# Minibinder design review: Terminal repeat-encoded protein

The target was Terminal repeat-encoded protein.

Target sequence: MIYKISKHNYYSRFEYSSYLPDEGFAYIDYVDVILIGVDNPRKRKVITLKADEFNPSDFKVGHKYNIIKILWFEKWEWLQP

Starting binder: GRPLFIFEFTRRQARELIRKAEREFPDEPVAREVIRELRRLLRRPPRPPRLIRRGAAGERLAEIIVRLFQ

Structure prediction before any mutation:
């Protein structure tokens, strides 16, 4: 299905972490990447990434992707203009 | 352009991938890296682990998953 990246929403949450050497609460930065179906604007997709997972060049607003689901993973093919 | 791969696992799927990959691909660099990362992610509170990969590393991981689960 073909999606277009519509916007990025940046936010922080105060979360408990039990893993790292600093067990306790910390602010974690997130980005919501919001996609809208090109042929069906009622189709929406949101992927939430931690800031350290987020590479802006992978998720530029206005870029279109053909998203193919294979088993339980997705292949995002950039559709160059 | 290089394709982007987004692998979302249930915690059960991640454990199963670790178990299968250790048995079937013990010397595969992509599998060894993925196993290490999945173990790290599984130590966190019950959030489904996710991996993002690009290009050849993503293609190889996708091939491994297909072989192990098909």
């Amino acid at each position: 299905m073909i999606y277009k990246i519509s916007k990025h929403n940046y936010y922080s949450r105060f979360e408990y972490s039990s893993y790292l050497p600093d067990e306790g609460f910390a602010y974690i930065d997130y980005v919501d990447v919001i996609l809208i179906g090109v042929d069906n604007p009622r189709k929406r997709k949101v992927i939430t990434l931690k800031a350290d997972e987020f590479n802006p060049s992978d998720f530029k607003v206005g870029h279109k992707y053909n998203i193919i689901k294979i088993l339980w993973f997705e292949k995002w093919e950039w559709l160059q203009p | 352009g290089r394709p982007l791969f987004i692998f979302e696992f249930t915690r059960r799927q991640a454990r199963e991938l670790i178990r299968k990959a250790e048995r079937e691909f013990p010397d595969e660099p992509v599998a060894r890296e993925v196993i290490r990362e999945l173990r790290r992610l599984l130590r966190r509170p019950p959030r489904p682990p996710r991996l993002i990969r690009r290009g050849a590393a993503g293609e190889r991981l996708a091939e491994i998953i297909v072989r192990l689960f098909q």

All structures and binding outcomes described here were predicted by computation, and none came from an assay.

## Trial 1: phenylalanine 7 to methionine, valine 66 to methionine

These binder mutations were expected to leave affinity about the same, so the starting design stayed. In the first strand, Met7 lay against target Phe73 as the phenylalanine had. In the third helix, Met66 traded a faint touch on target Leu71 for packing against Ile70. Losses elsewhere, including binder Phe5's contact with target Phe73, may have offset this.

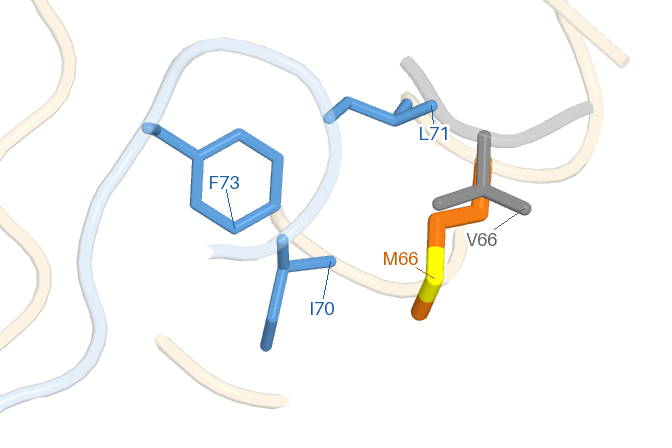
Valine 66 to methionine near target Ile70, Leu71 and Phe73, with the old side chain gray, the new one orange and target residues blue. Only one of the repeated predictions is pictured each time, with dashes for its possible hydrogen bonds; a bond that most other predictions lack is treated as absent in the text.

## Trial 2: leucine 4 to methionine, phenylalanine 5 to isoleucine

The pair was expected to reduce affinity and was dropped. Both first-strand positions kept most contacts, but Met4 left target Asp58, and the binder's Pro3, Ile6 and Arg50 each lost an interaction. The new side-chain shapes may have seated the strand less snugly.

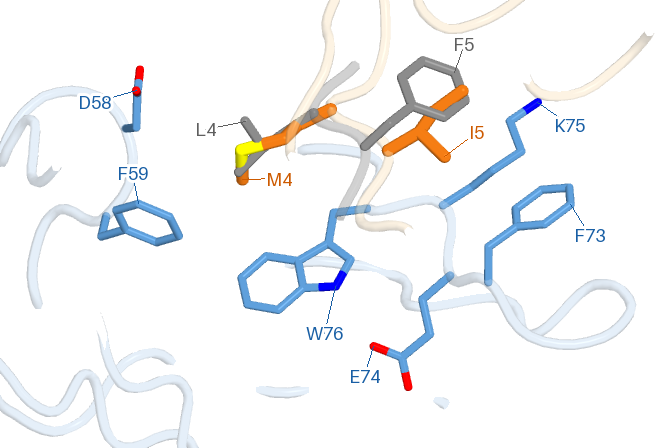
Leucine 4 to methionine and phenylalanine 5 to isoleucine, with target Asp58, Phe73 and Trp76.

## Trial 3: phenylalanine 9 to leucine, glutamine 13 to arginine

Enhanced affinity was expected, making this the best design so far. Loop position 9 and first-helix position 13 touched target Trp72 both before and after, so contacts alone did not explain the gain. Arginine can lay its positive charge over a tryptophan ring, and leucine may have fitted better alongside, but neither mutation was tested alone.

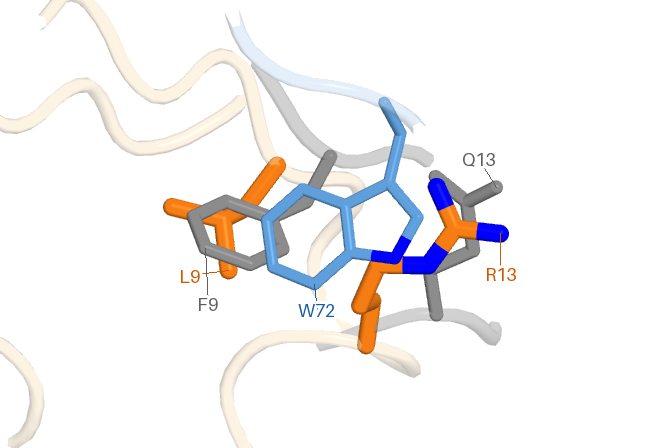
Phenylalanine 9 to leucine and glutamine 13 to arginine beside target Trp72.

## Trial 4: isoleucine 6 to valine, leucine 9 to phenylalanine, arginine 13 to glutamine, proline 45 to alanine

This set was expected to reduce affinity greatly and was discarded. The shorter Val6 kept the first strand's backbone hydrogen bond to target Glu74 but no longer reached Ile47. Loop residue Ala45, like the proline, only grazed target Tyr19. The lost packing and the reversal of trial 3 were both plausible causes.

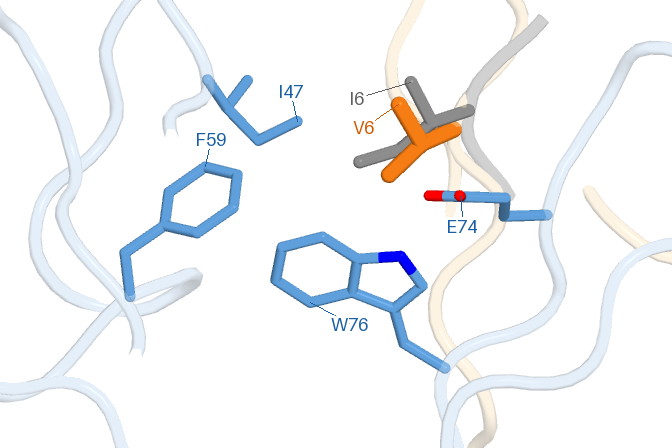
Isoleucine 6 to valine among target Ile47, Phe59, Glu74 and Trp76.

## Trial 5: isoleucine 6 to methionine, arginine 54 to asparagine

Reduced affinity was expected, and neither mutation was kept. Met6 lost contact with target Ile47. In the second strand, the short, neutral Asn54 only brushed target Asp58, where arginine had formed a salt bridge. Either loss could have mattered.

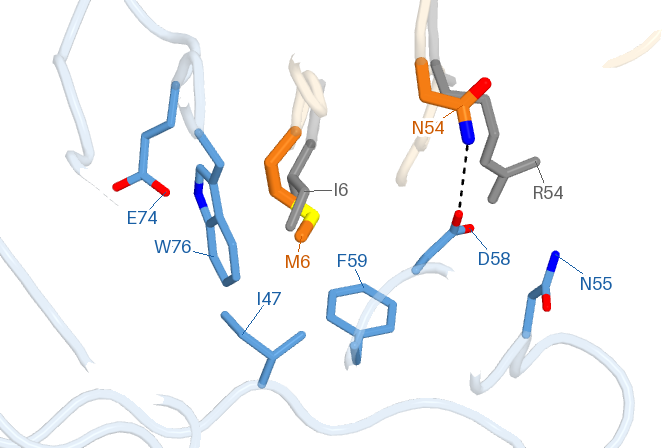
Isoleucine 6 to methionine and arginine 54 to asparagine, with target Ile47, Asp58 and Trp76.

## Trial 6: arginine 54 to aspartate, alanine 62 to leucine

Together these were expected to reduce affinity sharply, and both were rejected. The binder could not be placed reliably, leaving its new contacts unknown. Aspartate might have repelled target Asp58, the arginine's former partner, while leucine might have crowded the spot where the third helix met target Phe73.

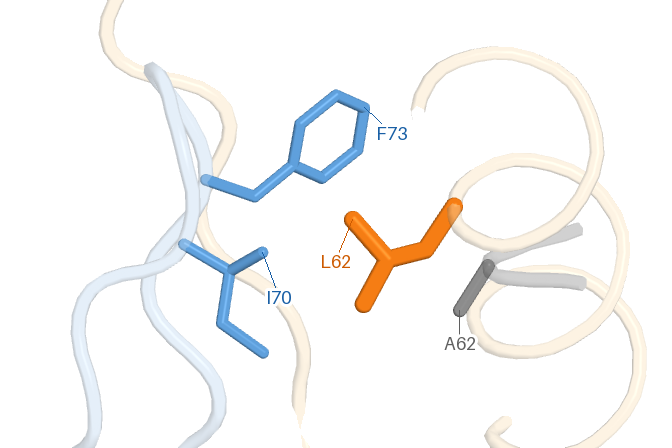
Alanine 62 to leucine, with target Ile70 and Phe73.

## Trial 7: arginine 44 to lysine, proline 46 to glycine, arginine 47 to serine, phenylalanine 69 to glutamate

The combination was expected to enhance affinity and became the best design so far. In the binder's loop, Lys44 stayed against target Tyr19 and near Lys50, while position 46 still had no stable partner. Ser47 removed a positive charge from beside target Lys50, possibly easing repulsion. In the third helix, Glu69 rested on target Leu71, whereas phenylalanine had met Trp72. The individual contributions could not be separated.

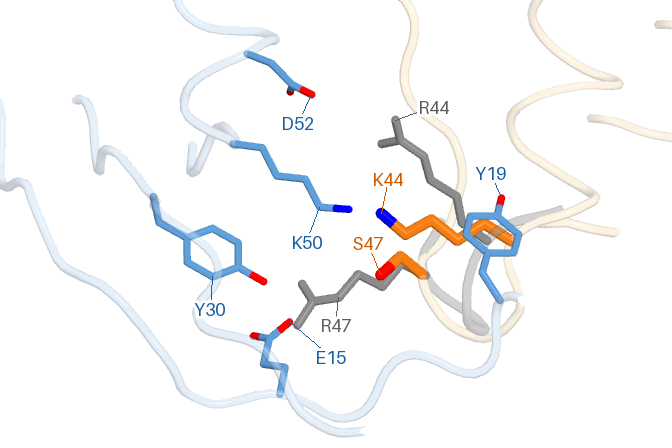
Arginine 44 to lysine and arginine 47 to serine near target Tyr19, Tyr30 and Lys50.

## Trial 8: glutamate 8 to aspartate, proline 45 to valine

Against the trial 7 design, these were expected to reduce affinity and were dropped. First-strand position 8 remained marginal to the interface. Val45 exchanged target Tyr19 for Ser17 and a backbone hydrogen bond to Lys50. Binder Lys44 also left target Tyr19, and binder Arg50 lost its salt bridge, perhaps outweighing the new contacts.

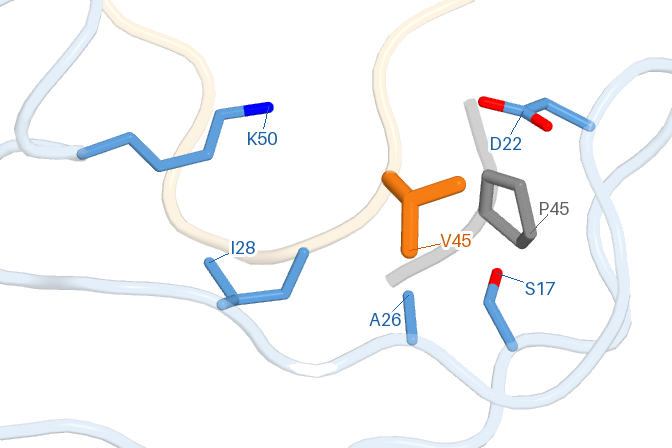
Proline 45 to valine near target Ser17 and Lys50, with the old binder laid onto the new pose.

## Trial 9: leucine 9 to phenylalanine, arginine 13 to glutamine, lysine 44 to arginine, glycine 55 to glutamate

A large reduction in affinity was expected, so nothing was carried forward. Phe9 and Gln13 still met target Trp72, and loop residue Glu55 found no lasting partner. Arg44 lost target Tyr19 while staying near the like-charged Lys50, and binder Arg50's salt bridge disappeared. Undoing trial 3 may again have contributed.

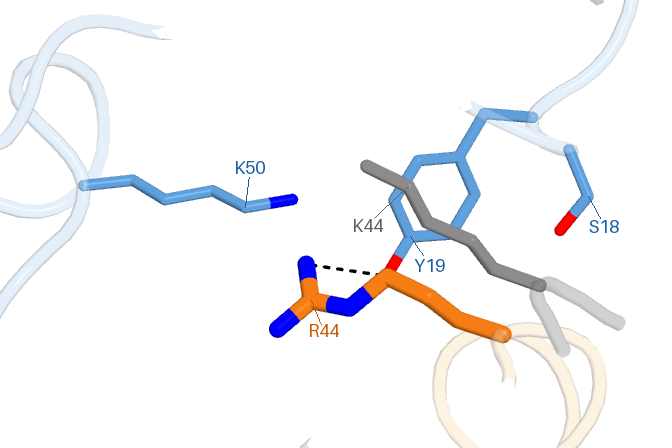
Lysine 44 to arginine beside target Ser18, Tyr19 and Lys50.

## Trial 10: glutamate 8 to isoleucine, arginine 13 to histidine, arginine 50 to tyrosine, valine 66 to phenylalanine

These mutations were expected to reduce affinity substantially and were set aside. His13 still met target Trp72, Ile8 only skimmed it, and Phe66 made no stable contact. In the second strand, Tyr50 kept a hydrogen bond to target Thr48's backbone and added packing, but gave up the salt bridge to target Glu53. Binder Glu59's bridge to target Lys75 also vanished, suggesting that added packing could not replace charge pairing.

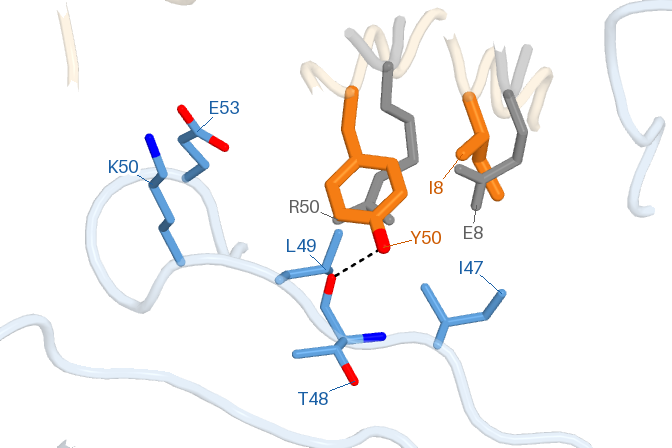
Arginine 50 to tyrosine and glutamate 8 to isoleucine, with target Ile47, Thr48 and Glu53.

## Trial 11: phenylalanine 7 to tyrosine, arginine 13 to glutamine, arginine 40 to glutamine, glutamate 59 to isoleucine

Greatly reduced affinity was expected, and the best design so far stood. Tyr7 preserved the contacts with target Trp72 and Phe73, and second-helix Gln40 merely grazed target Tyr19. The likelier costs were Gln13, which scarcely reached target Trp72, and third-helix Ile59, which had no charge to pair with target Lys75.

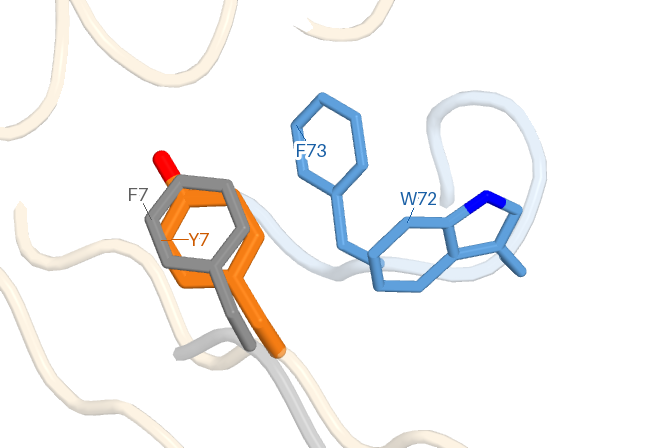
Phenylalanine 7 to tyrosine beside target Trp72 and Phe73.

## Trial 12: phenylalanine 5 to tyrosine, arginine 13 to valine, arginine 50 to isoleucine, valine 66 to isoleucine

This group was expected to reduce affinity steeply and was rejected. Tyr5 and Ile66 both gained packing against target Phe73, but Val13 lost target Trp72. Ile50 touched target Leu49 in place of the polar links to Thr48 and Glu53. Short hydrophobic side chains apparently lacked the reach and charge that the arginines had supplied.

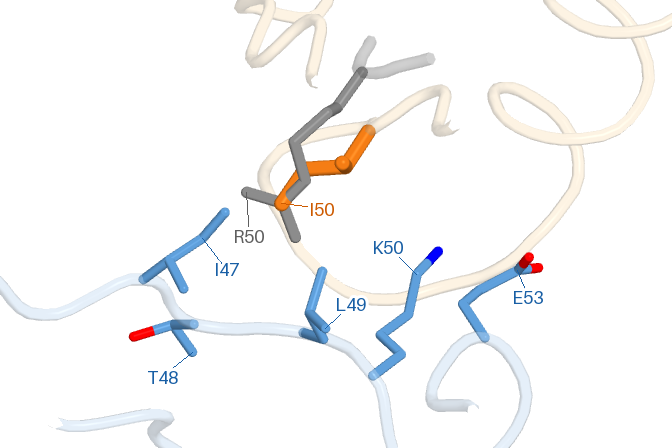
Arginine 50 to isoleucine near target Thr48, Leu49 and Glu53.

## Trial 13: leucine 4 to methionine, arginine 13 to phenylalanine

The expected effect was reduced affinity, and neither mutation was retained. Both positions kept their partners, but the binder shifted: its Phe7 and Leu9 left target Trp72, and its Ile6 traded target Ile47 for Phe59. An aromatic ring at position 13 thus met the tryptophan while the surrounding packing came apart, a possible source of the loss.

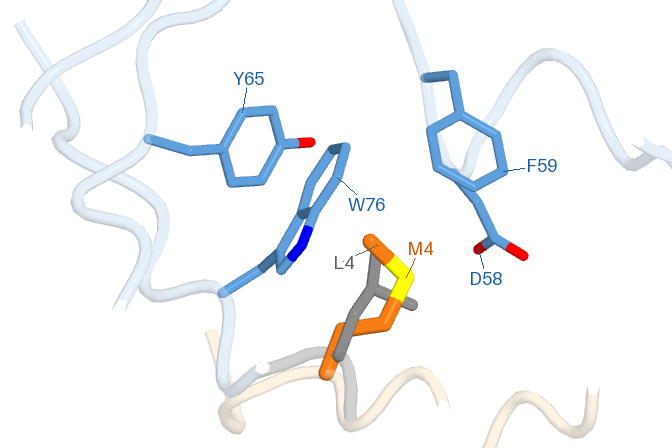
Leucine 4 to methionine among target Asp58, Phe59, Tyr65 and Trp76.

## Trial 14: isoleucine 6 to tyrosine, arginine 50 to glutamate

These two were expected to reduce affinity greatly and were discarded. Tyr6 held its backbone hydrogen bond but lost target Trp76. Glu50 touched target Leu49 and forfeited the bonds to Thr48 and Glu53. A negative charge near that target glutamate was probably unfavorable.

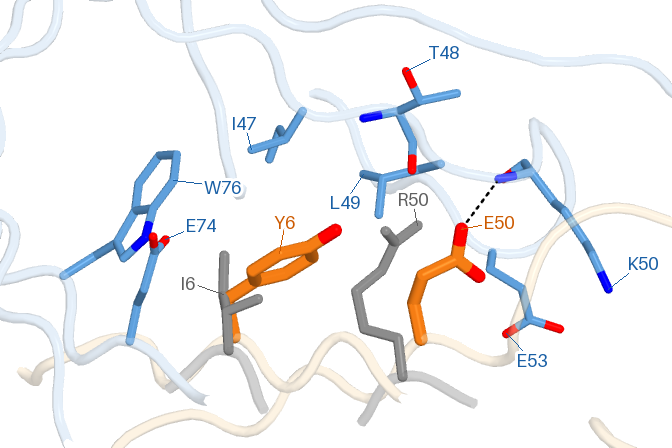
Isoleucine 6 to tyrosine and arginine 50 to glutamate, with target Ile47, Glu53 and Trp76.

## Trial 15: arginine 13 to serine, leucine 41 to phenylalanine, lysine 44 to arginine, arginine 50 to tyrosine

A sharp reduction in affinity was expected, and the set was dropped. The small Ser13 lost target Trp72, while second-helix position 41 still lacked a stable contact. Tyr50 rested on target Thr48 without arginine's polar bonds. Arg44 took over the salt bridge to target Glu53, apparently too little compensation, as first-strand packing and binder Glu59's bridge also suffered.

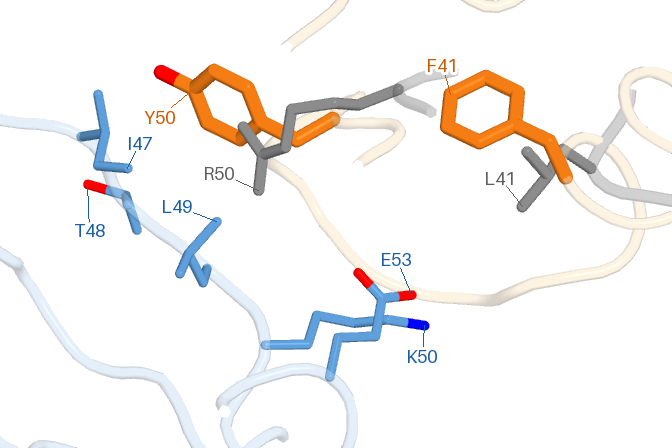
Arginine 50 to tyrosine and leucine 41 to phenylalanine, with target Thr48 and Glu53.

## Trial 16: isoleucine 6 to methionine, arginine 43 to isoleucine

The pair was expected to reduce affinity and was not adopted. Met6 kept isoleucine's partners and added target Phe59, while second-helix Ile43 settled more closely against target Tyr19. These added contacts did not explain the outcome.

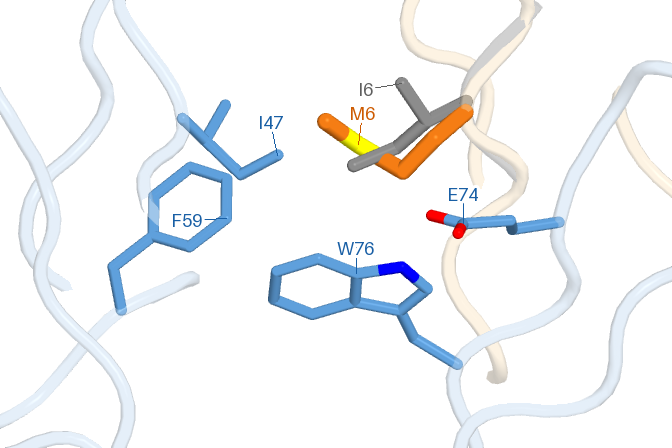
Isoleucine 6 to methionine among target Ile47, Phe59, Glu74 and Trp76.

## Trial 17: proline 45 to phenylalanine, glutamate 59 to valine

Much reduced affinity was expected, leaving the best design so far unchanged. The bulky Phe45 left target Tyr19 for Ser17, Ala26 and Ile28, and Val59 lost the salt bridge to target Lys75. The binder's Leu4 and Ile6 also lost packing, so the loop's gains may have come at the first strand's expense.

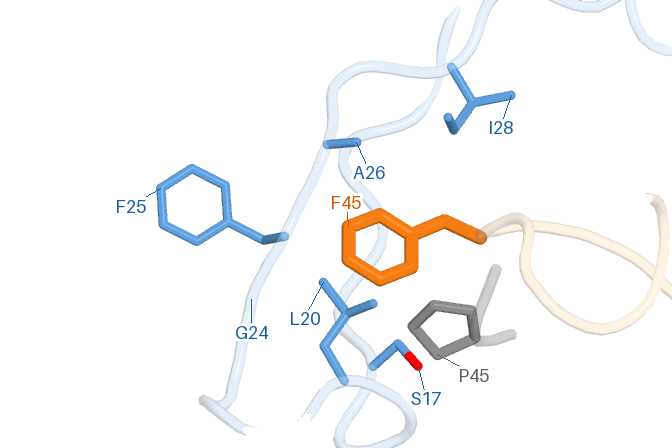
Proline 45 to phenylalanine near target Ser17, Ala26 and Ile28, with the old binder laid onto the new pose.

## Trial 18: proline 3 to tryptophan, isoleucine 52 to lysine

These mutations were expected to reduce affinity greatly and were rejected. Just before the first strand, Trp3 spread beyond target Lys75 onto Ile68, Trp76 and Glu77. Second-strand Lys52 formed a salt bridge with target Asp58. However, the binder shifted, and its Leu4, Ile6 and Lys44 each lost a partner, suggesting that the new contacts disturbed the existing fit.

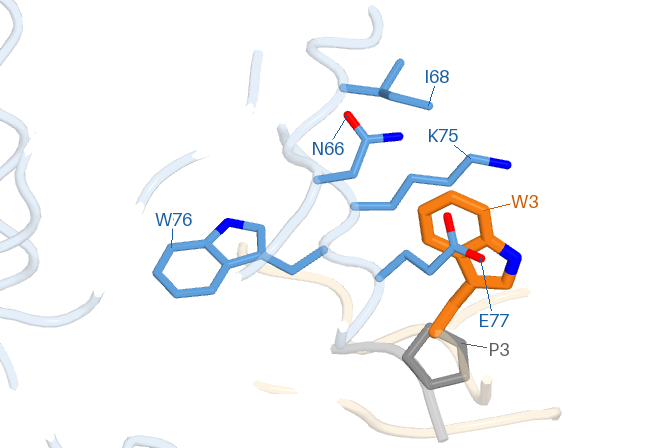
Proline 3 to tryptophan beside target Ile68, Lys75, Trp76 and Glu77.

## The mutations carried forward

The overall best design came from trial 7. It carried Leu9, Arg13, Lys44, Gly46, Ser47 and Glu69, which together were expected to enhance affinity greatly over the start, and its interface was predicted with confidence.

Final binder: GRPLFIFELTRRRARELIRKAEREFPDEPVAREVIRELRRLLRKPGSPPRLIRRGAAGERLAEIIVRLEQ

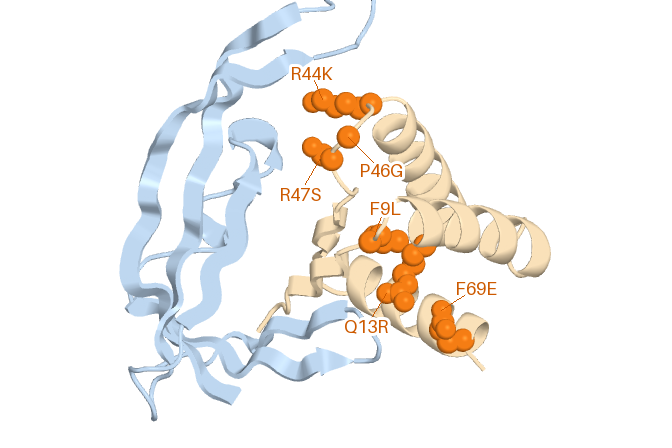
The final complex, with the target pale blue, the binder pale orange and side chains that differ from the start as orange spheres.

## What the predictions favored

Because every trial combined mutations, preferences at single positions remained inferences. The predictions favored a binder strand whose Leu4 and Ile6 hydrogen-bonded through their backbones to target Trp76 and Glu74, with branched hydrophobic side chains covering target Ile47, Phe59 and Trp76. Around target Trp72 and Phe73, they favored the binder's nonpolar Phe7, Leu9, Ala62 and Ile65, together with the long, cationic Arg13. Every set that replaced Arg13 lowered predicted affinity.

They also favored complementary charges: binder Arg50 with target Glu53, binder Arg54 with target Asp58, and binder Glu59 with target Lys75. The preferred loop held Lys44 and Pro45 against target Tyr19, with a small, neutral residue at binder position 47. The predictions weighed against neutralizing or reversing the paired charges, reshaping binder positions 4 and 6, and adding bulky peripheral side chains whose new contacts came with looser packing along the first strand.